# Shaping a minibinder for a NUDIX protein

The target is a NUDIX domain-containing protein from Actinomycetes. Its binding site spans strands, helices and loops, mixing charged, polar and nonpolar side chains.

Target sequence: MIRPRKRVAAYVIRDRRPGAELLVFDHVGMPEAGTQIPAGGVRPGEGLEAAVLREVEEETGLVTASVVRQVTVEDKPHPQTRQPRSTTFFHLQVPADTADAWNHTVRGEDGDAGMTFACRFLPLPLETALADEQDAWLGRVDARWTTGRVSGARPRRCGGRRSGGRRRRG

Starting 78-residue minibinder: MSLSLDDDLGSERFIRRAREIRVRGDNVGYDRLARHLGIFKKRLERRLAADPDDAEARREFKRYKRVLRRLARELDAQ

Co-folded model of the target and the binder:
């Protein structure tokens, strides 16, 4: 029996005027990795909420995050290995006075060299997509947080129309 | 040229680690290994996007695919 490898990912939100911000990181010295959110595998027997809080702490050092809710489950093969992968995305919240930016070094306990992540907050909605389509489900937390890939585009949906407003079923 | 990522992918240490991840059911180690693979792939994709006629990048991409198949066997072996 082959089961998907379980993974978690964290939309860590800071609510601070003028609006919500997303915790992201870059790999110091590895710009090719792209900008990412905290994410990682679930240990055997570990609850998903415990796993996502552990990954946030391990990859960013933050211990102040709290789980708001599960957002979605993404079932898709790993793009390189084709292995079945099930990623549960969570909405987490941190205090408004969380630092704006910092570096955090991940411990390499199982042979991984310690990577250093440059952590920071970006205003939502994002102007640029994250690595590995990690921003794909931000709109399910709040529809206003869907990534704006082309600033200044003038599509018919600009201006705050509700979803579904142009369906023929009235 | 980045020799560290190329060397890591080709080394017996890297393959032995994939084997250890499989044997222990180490989802955390799996995710970190997969991150490394993704970085290497993005480096090659960026080189080919900048210069589609980069013969060395094409050879490296073929090698990457071969390494991926070997790693998949190590990660999926029962």
């Amino acid at each position: 029996m082959i089961r998907p490898r379980k993974r978690v990912a964290a939309y860590v939100i800071r609510d601070r005027r003028p609006g919500a911000e997303l915790l992201v990181f870059d790999h110091v010295g590895m710009p090719e990795a792209g900008t990412q959110i905290p994410a990682g595998g679930v240990r055997p027997g570990e609850g998903l909420e415990a796993a996502v809080l552990r990954e946030v702490e391990e990859e960013t050092g933050l211990v102040t995050a709290s789980v708001v809710r599960q957002v979605t489950v993404e079932d898709k093969p790993h793009p390189q290995t084709r292995q079945p992968r099930s990623t549960t995305f969570f909405h987490l919240q941190v205090p408004a006075d969380t630092a704006d930016a910092w570096n955090h070094t991940v411990r390499g306990e199982d042979g991984d060299a310690g990577m250093t992540f440059a952590c920071r907050f970006l205003p939502l909605p994002l102007e640029t997509a994250l690595a590995d389509e990690q921003d794909a489900w931000l709109g399910r937390v709040d529809a206003r947080w869907t990534t704006g890939r082309v600033s200044g585009a003038r599509p018919r949906r600009c201006g705050g129309r509700r979803s579904g407003g142009r369906r023929r079923r009235g | 040229m980045s020799l560290s990522l190329d060397d890591d992918l080709g080394s017996e240490r890297f393959i032995r680690r994939a084997r250890e991840i499989r044997v222990r059911g180490d989802n955390v180690g799996y995710d970190r290994l997969a991150r490394h693979l993704g970085i290497f792939k993005k480096r090659l994709e960026r080189r080919l996007a900048a210069d589609p006629d980069d013969a060395e990048a094409r050879r490296e991409f073929k090698r990457y695919k071969r390494v991926l198949r070997r790693l998949a066997r190590e990660l999926d072996a029962q």

All structures here are computer models, and every effect on binding is predicted from them rather than measured. Each candidate mutates the parent, the best binder so far.

## Candidate 1

What do methionine in place of Gly25 and serine in place of Tyr30 do? Loop residue Gly25 grazes target Pro44; Tyr30, on helix 2, packs against target Arg5 and Gln83 and hydrogen-bonds to Thr81.

Prediction: Affinity falls, and no reliable pose emerges. Losing the ring or the flexible glycine could be responsible.

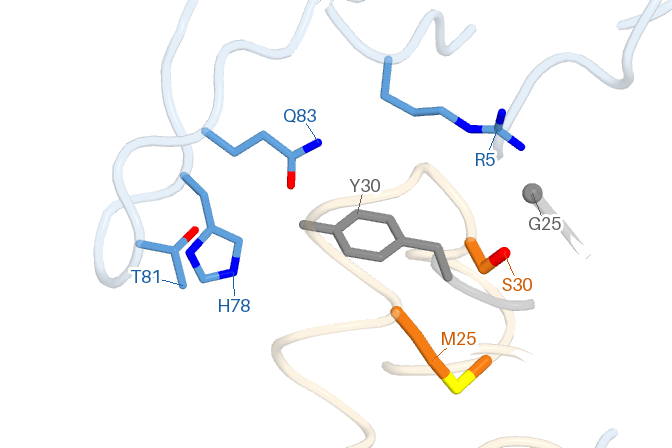
Binder Ser30 and Met25 (orange, old side chains gray) with target Arg5, His78, Thr81 and Gln83 (blue). Here and below, any dashes link polar atoms that lie close in one sampled model; the text counts only contacts that most of the models share.

## Candidate 2

What about lysine in place of Asp26 and glutamine in place of Tyr64? The originals brush target Arg5 and Gln80, respectively.

Prediction: The pair is expected to weaken binding, leaving the pose uncertain. A positive charge near target Arg5 may be unwelcome.

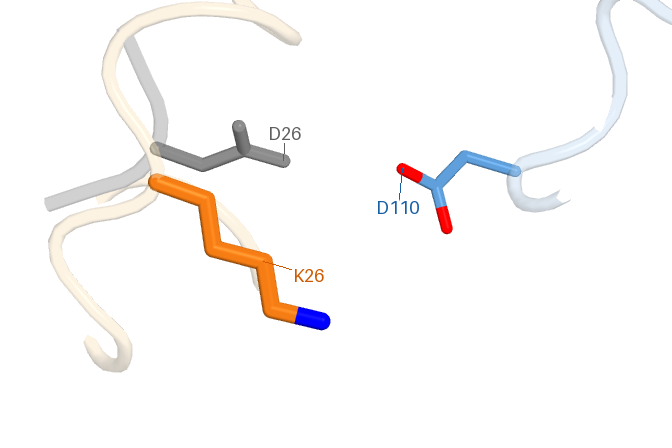
Lysine in place of Asp26, with target Asp110.

## Candidate 3

Binder Arg32 forms a salt bridge with target Glu58. How does proline fare in its place?

Prediction: Affinity decreases, with no dependable pose. Proline cannot form the bridge and probably distorts helix 2.

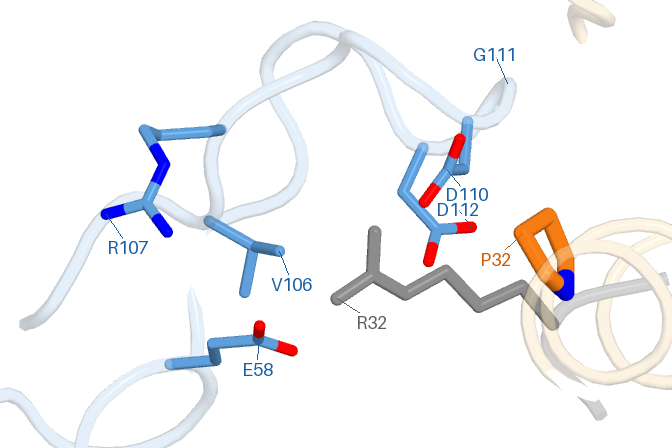
Proline in place of Arg32, with target Glu58, Asp110 and Asp112.

## Candidate 4

What follows from histidine in place of Tyr30 and leucine in place of Tyr64? The first tyrosine meets target Arg5, Thr81 and Gln83; the second skims Gln80.

Prediction: The pair is neutral, so the parent stays. His30 keeps those contacts and adds target His78, suggesting another polar ring can serve. Leu64 makes no lasting contact, while binder Arg17 gains a salt bridge to target Asp110.

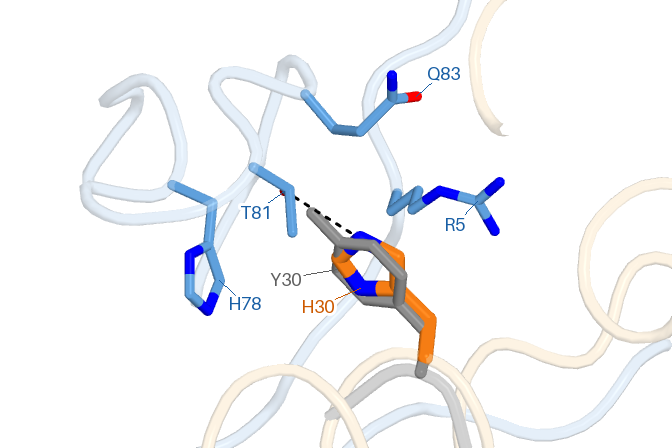
Histidine in place of Tyr30, with target Arg5, His78, Thr81 and Gln83.

## Candidate 5

How about leucine in place of Gly25, beside target Pro44, and asparagine in place of Tyr30, which touches target Arg5, Thr81 and Gln83?

Prediction: Computed affinity falls, and the pose is unresolved. As in candidate 1, glycine and ring disappear together, so their effects cannot be separated.

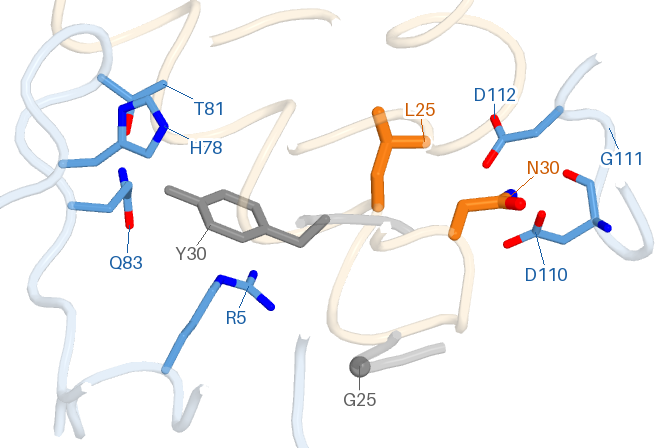
Binder Asn30 and Leu25, overlaid on the parent's pose, with target Arg5, His78, Thr81 and Gln83.

## Candidate 6

What happens with histidine in place of Arg17 and phenylalanine in place of Leu68? Arg17 has no regular partner; Leu68, on helix 3, rests against target Gln80 and Thr81.

Prediction: Affinity is about unchanged, and neither mutation is kept. His17 grazes target Glu109, and Phe68 packs against Gln80 alone. New contacts from binder Tyr30 and Asp76 to target Gln83 may compensate.

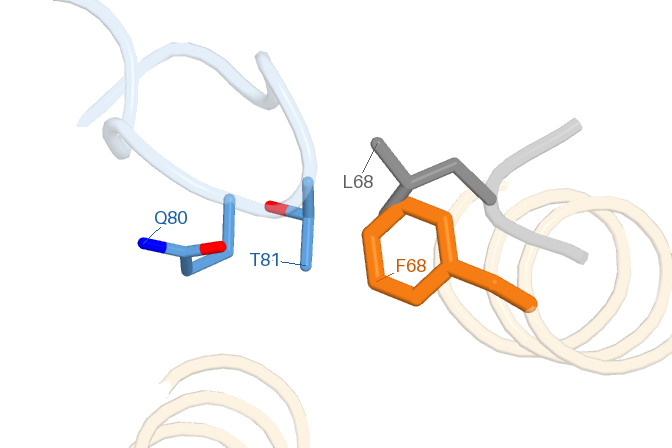
Phenylalanine in place of Leu68, with target Gln80 and Thr81.

## Candidate 7

How do methionine in place of Arg17 and valine in place of Ile39 fare? Of the originals, only Ile39 has steady contacts, with target Met30 and Ala33.

Prediction: The pair is deleterious, and no clear pose forms. The shorter valine may fill this nonpolar patch less well, though Met17 could contribute.

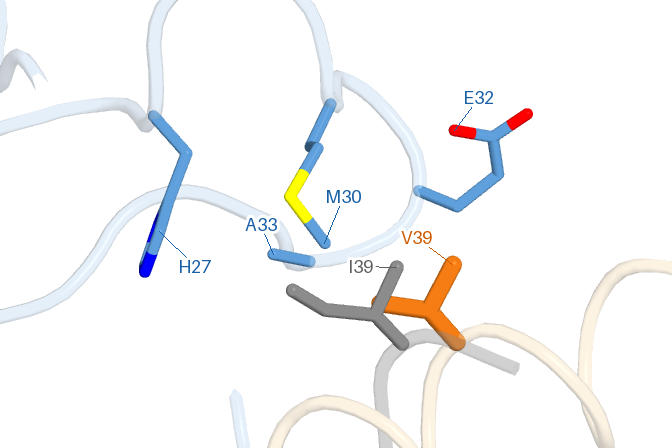
Valine in place of Ile39, with target His27, Met30 and Ala33.

## Candidate 8

What does aspartate in place of Asn27 do? This helix 2 asparagine touches target Gly41 and hydrogen-bonds to Arg5 and the Val42 backbone.

Prediction: Affinity rises, and this candidate becomes the parent. Asp27 forms salt bridges with target Arg3 and Arg5, packs against Arg5 and Lys6, and hydrogen-bonds to the Lys6 backbone. Adding negative charge without bulk likely suits this basic patch. Binder Val28 also meets target Arg43, while binder Asp76 loses its hydrogen bond to target Gln83.

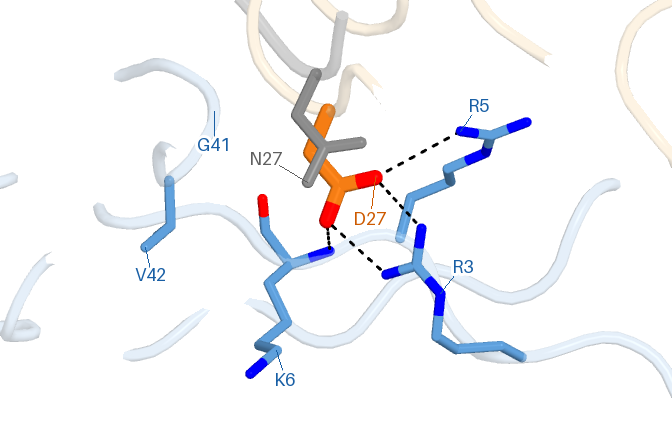
Aspartate in place of Asn27, with target Arg3, Arg5 and Lys6.

## Candidate 9

What about isoleucine in place of Leu5 and tryptophan in place of Asp27? Leu5 lacks a steady partner; Asp27 bridges target Arg3 and Arg5.

Prediction: Modelled affinity falls sharply, without a trustworthy pose. Bulky, uncharged tryptophan cannot make those salt bridges and is the likelier cause.

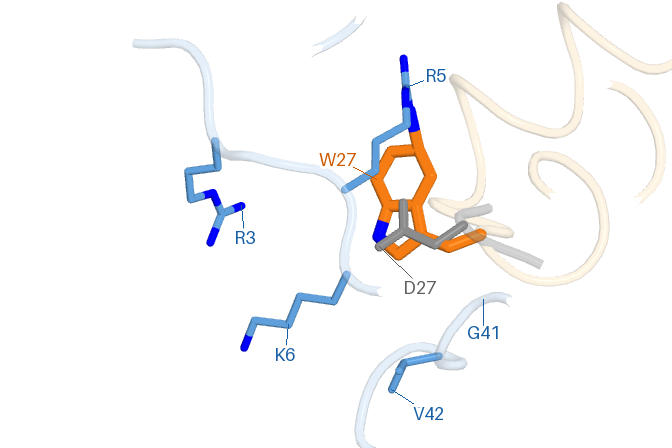
Tryptophan in place of Asp27, with target Arg3, Arg5 and Lys6.

## Candidate 10

What comes of arginine in place of Asp27 and alanine in place of Ile39? Asp27 pairs with target Arg3 and Arg5, while Ile39 now lies against target His27 and Ala33.

Prediction: The pair is strongly deleterious, and the binder cannot be placed reliably. Arg27 probably repels the basic patch, and alanine may sacrifice packing.

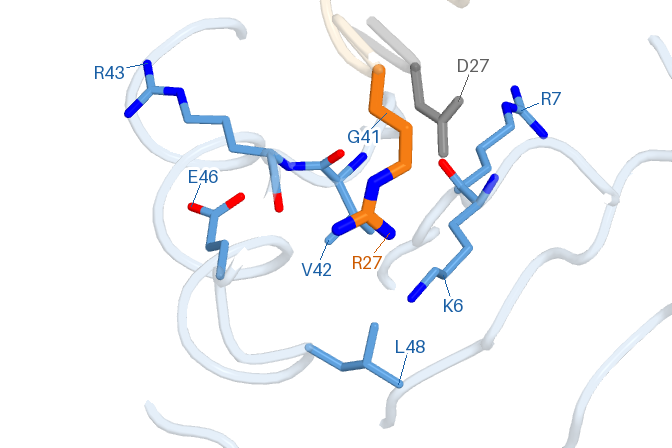
Arginine in place of Asp27, overlaid on the parent's pose, with target Lys6, Arg7 and Arg43.

## Candidate 11

And alanine alone in place of Asp27, the partner of target Arg3, Arg5 and Lys6?

Prediction: Affinity decreases steeply, with no settled pose. Alanine adds neither bulk nor repulsion, which suggests the carboxylate itself matters.

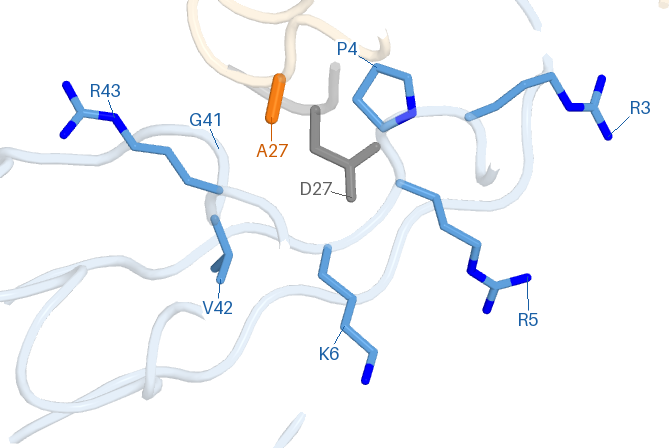
Alanine in place of Asp27, with target Arg3, Arg5 and Lys6.

## Candidate 12

What do leucine in place of Ile39 and arginine in place of Ala72 do? Ile39 touches target His27 and Ala33; Ala72, on helix 3, has no stable contact.

Prediction: The pair is expected to strengthen binding, and both mutations carry forward. Leu39 adds target Met30. Arg72 hydrogen-bonds to the target's Gln80 backbone and packs against Thr81 and Arg82, despite the latter's like charge. Binder Ala34, Lys42 and Leu75 gain contacts with target His78, Ala33 and Gln83, respectively. A closer fit at either mutated position could explain the gain.

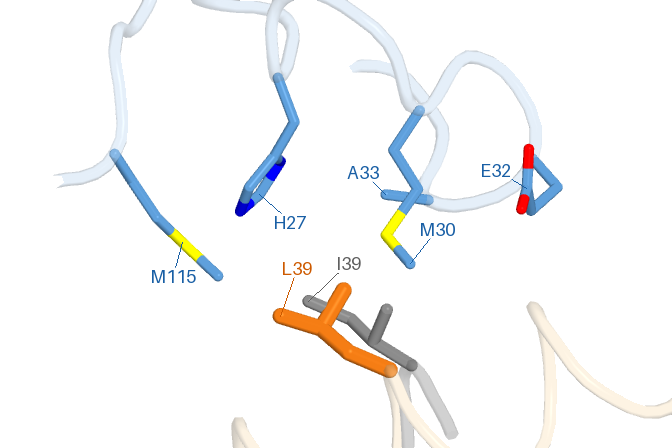
Leucine in place of Ile39, with target His27, Met30 and Ala33.

## Candidate 13

How about asparagine in place of His36 and valine in place of Leu71? His36 has no consistent partner, and Leu71 only brushes target Thr81.

Prediction: Affinity increases, making this the parent. Neither new residue steadily touches the target, and binder Leu39 loses target His27, so the contacts do not explain the result.

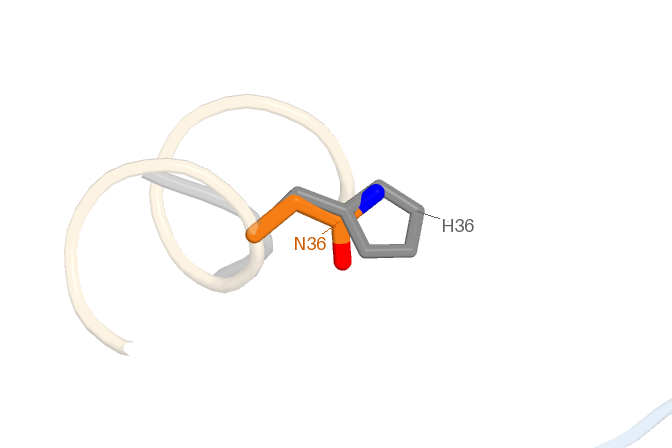
Asparagine in place of His36, with no target residue close enough to draw.

## Candidate 14

What happens with glutamine in place of Val28 and lysine in place of Asp31? Val28 lies along target Gly41, Val42 and Arg43; Asp31 forms a salt bridge with target Arg7 and touches Gly40.

Prediction: Computed affinity falls greatly, and no convincing pose remains. Reversing the charge facing target Arg7 is a plausible cause, as is losing valine's packing.

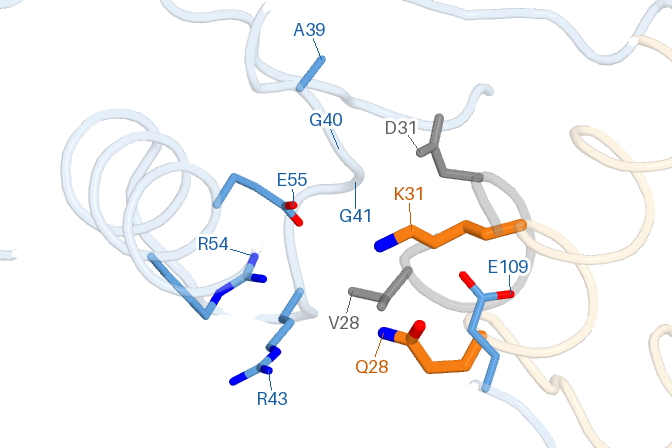
Binder Lys31 and Gln28, with target Gly40, Gly41, Arg43 and Arg54.

## Candidate 15

Binder Arg22, on helix 1, lightly touches target Arg5. What does proline do in its place?

Prediction: The mutation is neutral and is not retained. Pro22 has no steady contact, and target Gln80 gains packing from binder Lys41 while losing a hydrogen bond from binder Tyr64. Position 22 seems peripheral.

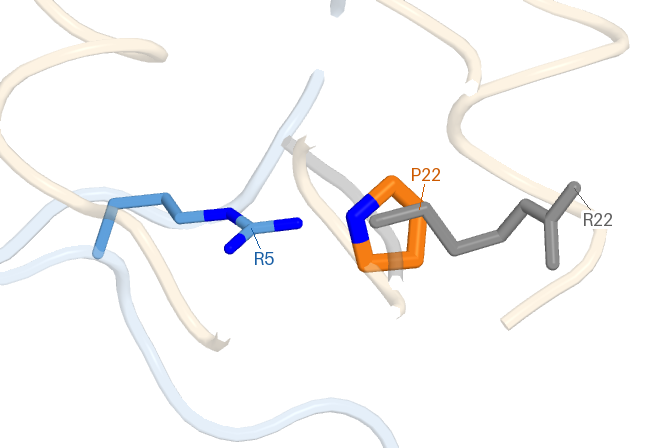
Proline in place of Arg22, with target Arg5.

## Candidate 16

What follows from alanine in place of both Leu39 and Arg72? Leu39 packs against target Met30 and Ala33, and Arg72 against target Thr81 and Arg82.

Prediction: The pair is expected to weaken binding greatly. Ala39 keeps both partners, but Ala72 merely grazes Thr81. Binder Val28 loses target Val42, and binder Lys42 loses a salt bridge to target Asp132. Side-chain reach probably matters at one or both positions.

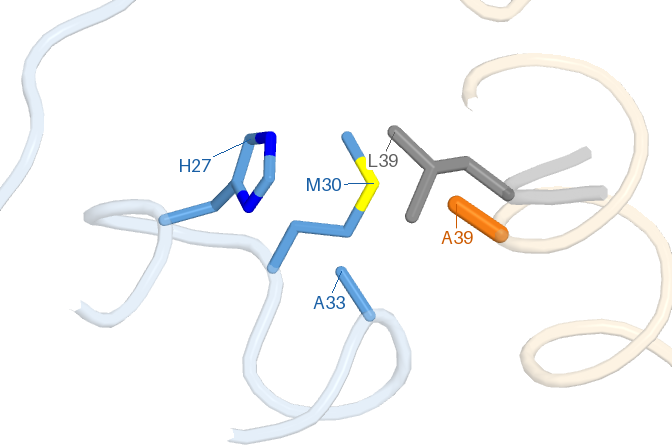
Alanine in place of Leu39, with target His27, Met30 and Ala33.

## Candidate 17

What about alanine in place of Gly25 and glutamate in place of Asp27? The Gly25 backbone now hydrogen-bonds to target Arg3; Asp27 engages target Arg3, Arg5 and the Lys6 backbone.

Prediction: Affinity decreases sharply. Glu27 keeps only the Arg5 salt bridge, and Ala25 just skims target Pro44. Binder Leu37 gains target Gln80, while binder Val28 loses target Val42. The longer acid may fit poorly, or the loop may need glycine.

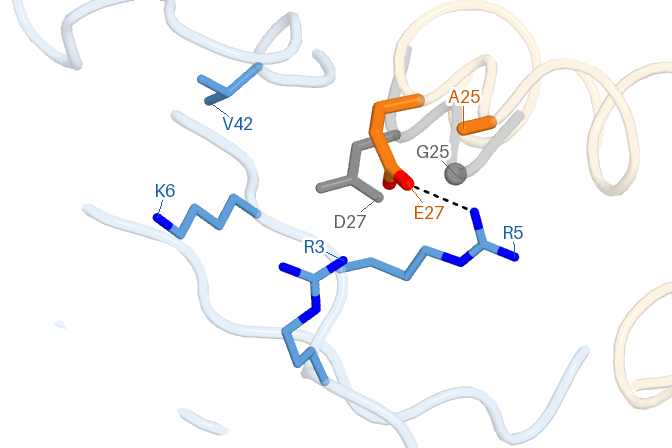
Binder Glu27 and Ala25, with target Arg3, Arg5, Lys6 and Val42.

## What this target wants

The best design is candidate 13, with predicted binding far stronger than at the start. It carries the new residues Asp27, Asn36, Leu39, Val71 and Arg72.

Final sequence: MSLSLDDDLGSERFIRRAREIRVRGDDVGYDRLARNLGLFKKRLERRLAADPDDAEARREFKRYKRVLRRVRRELDAQ

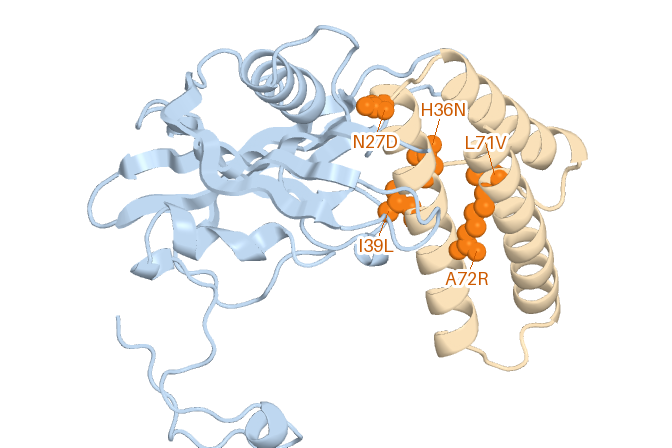
The final complex, with the target pale blue, the binder pale orange and mutated side chains as orange spheres.

The predictions favor a helix 2 that complements the target's charges. The clearest case is a short acid at binder position 27, facing target Arg3 and Arg5. Binder Asp31 pairs with target Arg7, while binder Arg32, Arg35, Lys42 and Arg46 meet target Glu58, Glu59, Asp132 and Glu32, respectively.

Less certainly, since these mutations come in pairs, the predictions favor a binder with glycine at 25, a compact nonpolar residue at 28, a polar ring at 30, leucine at 39, and a long side chain at 72 reaching the target's Thr81 loop. Asn36 and Val71 are favored together, for reasons unclear.

They disfavor removing or reversing the charge at 27 and placing proline at 32, and probably also a positive charge at 31 or smaller side chains at 30, 39 and 72.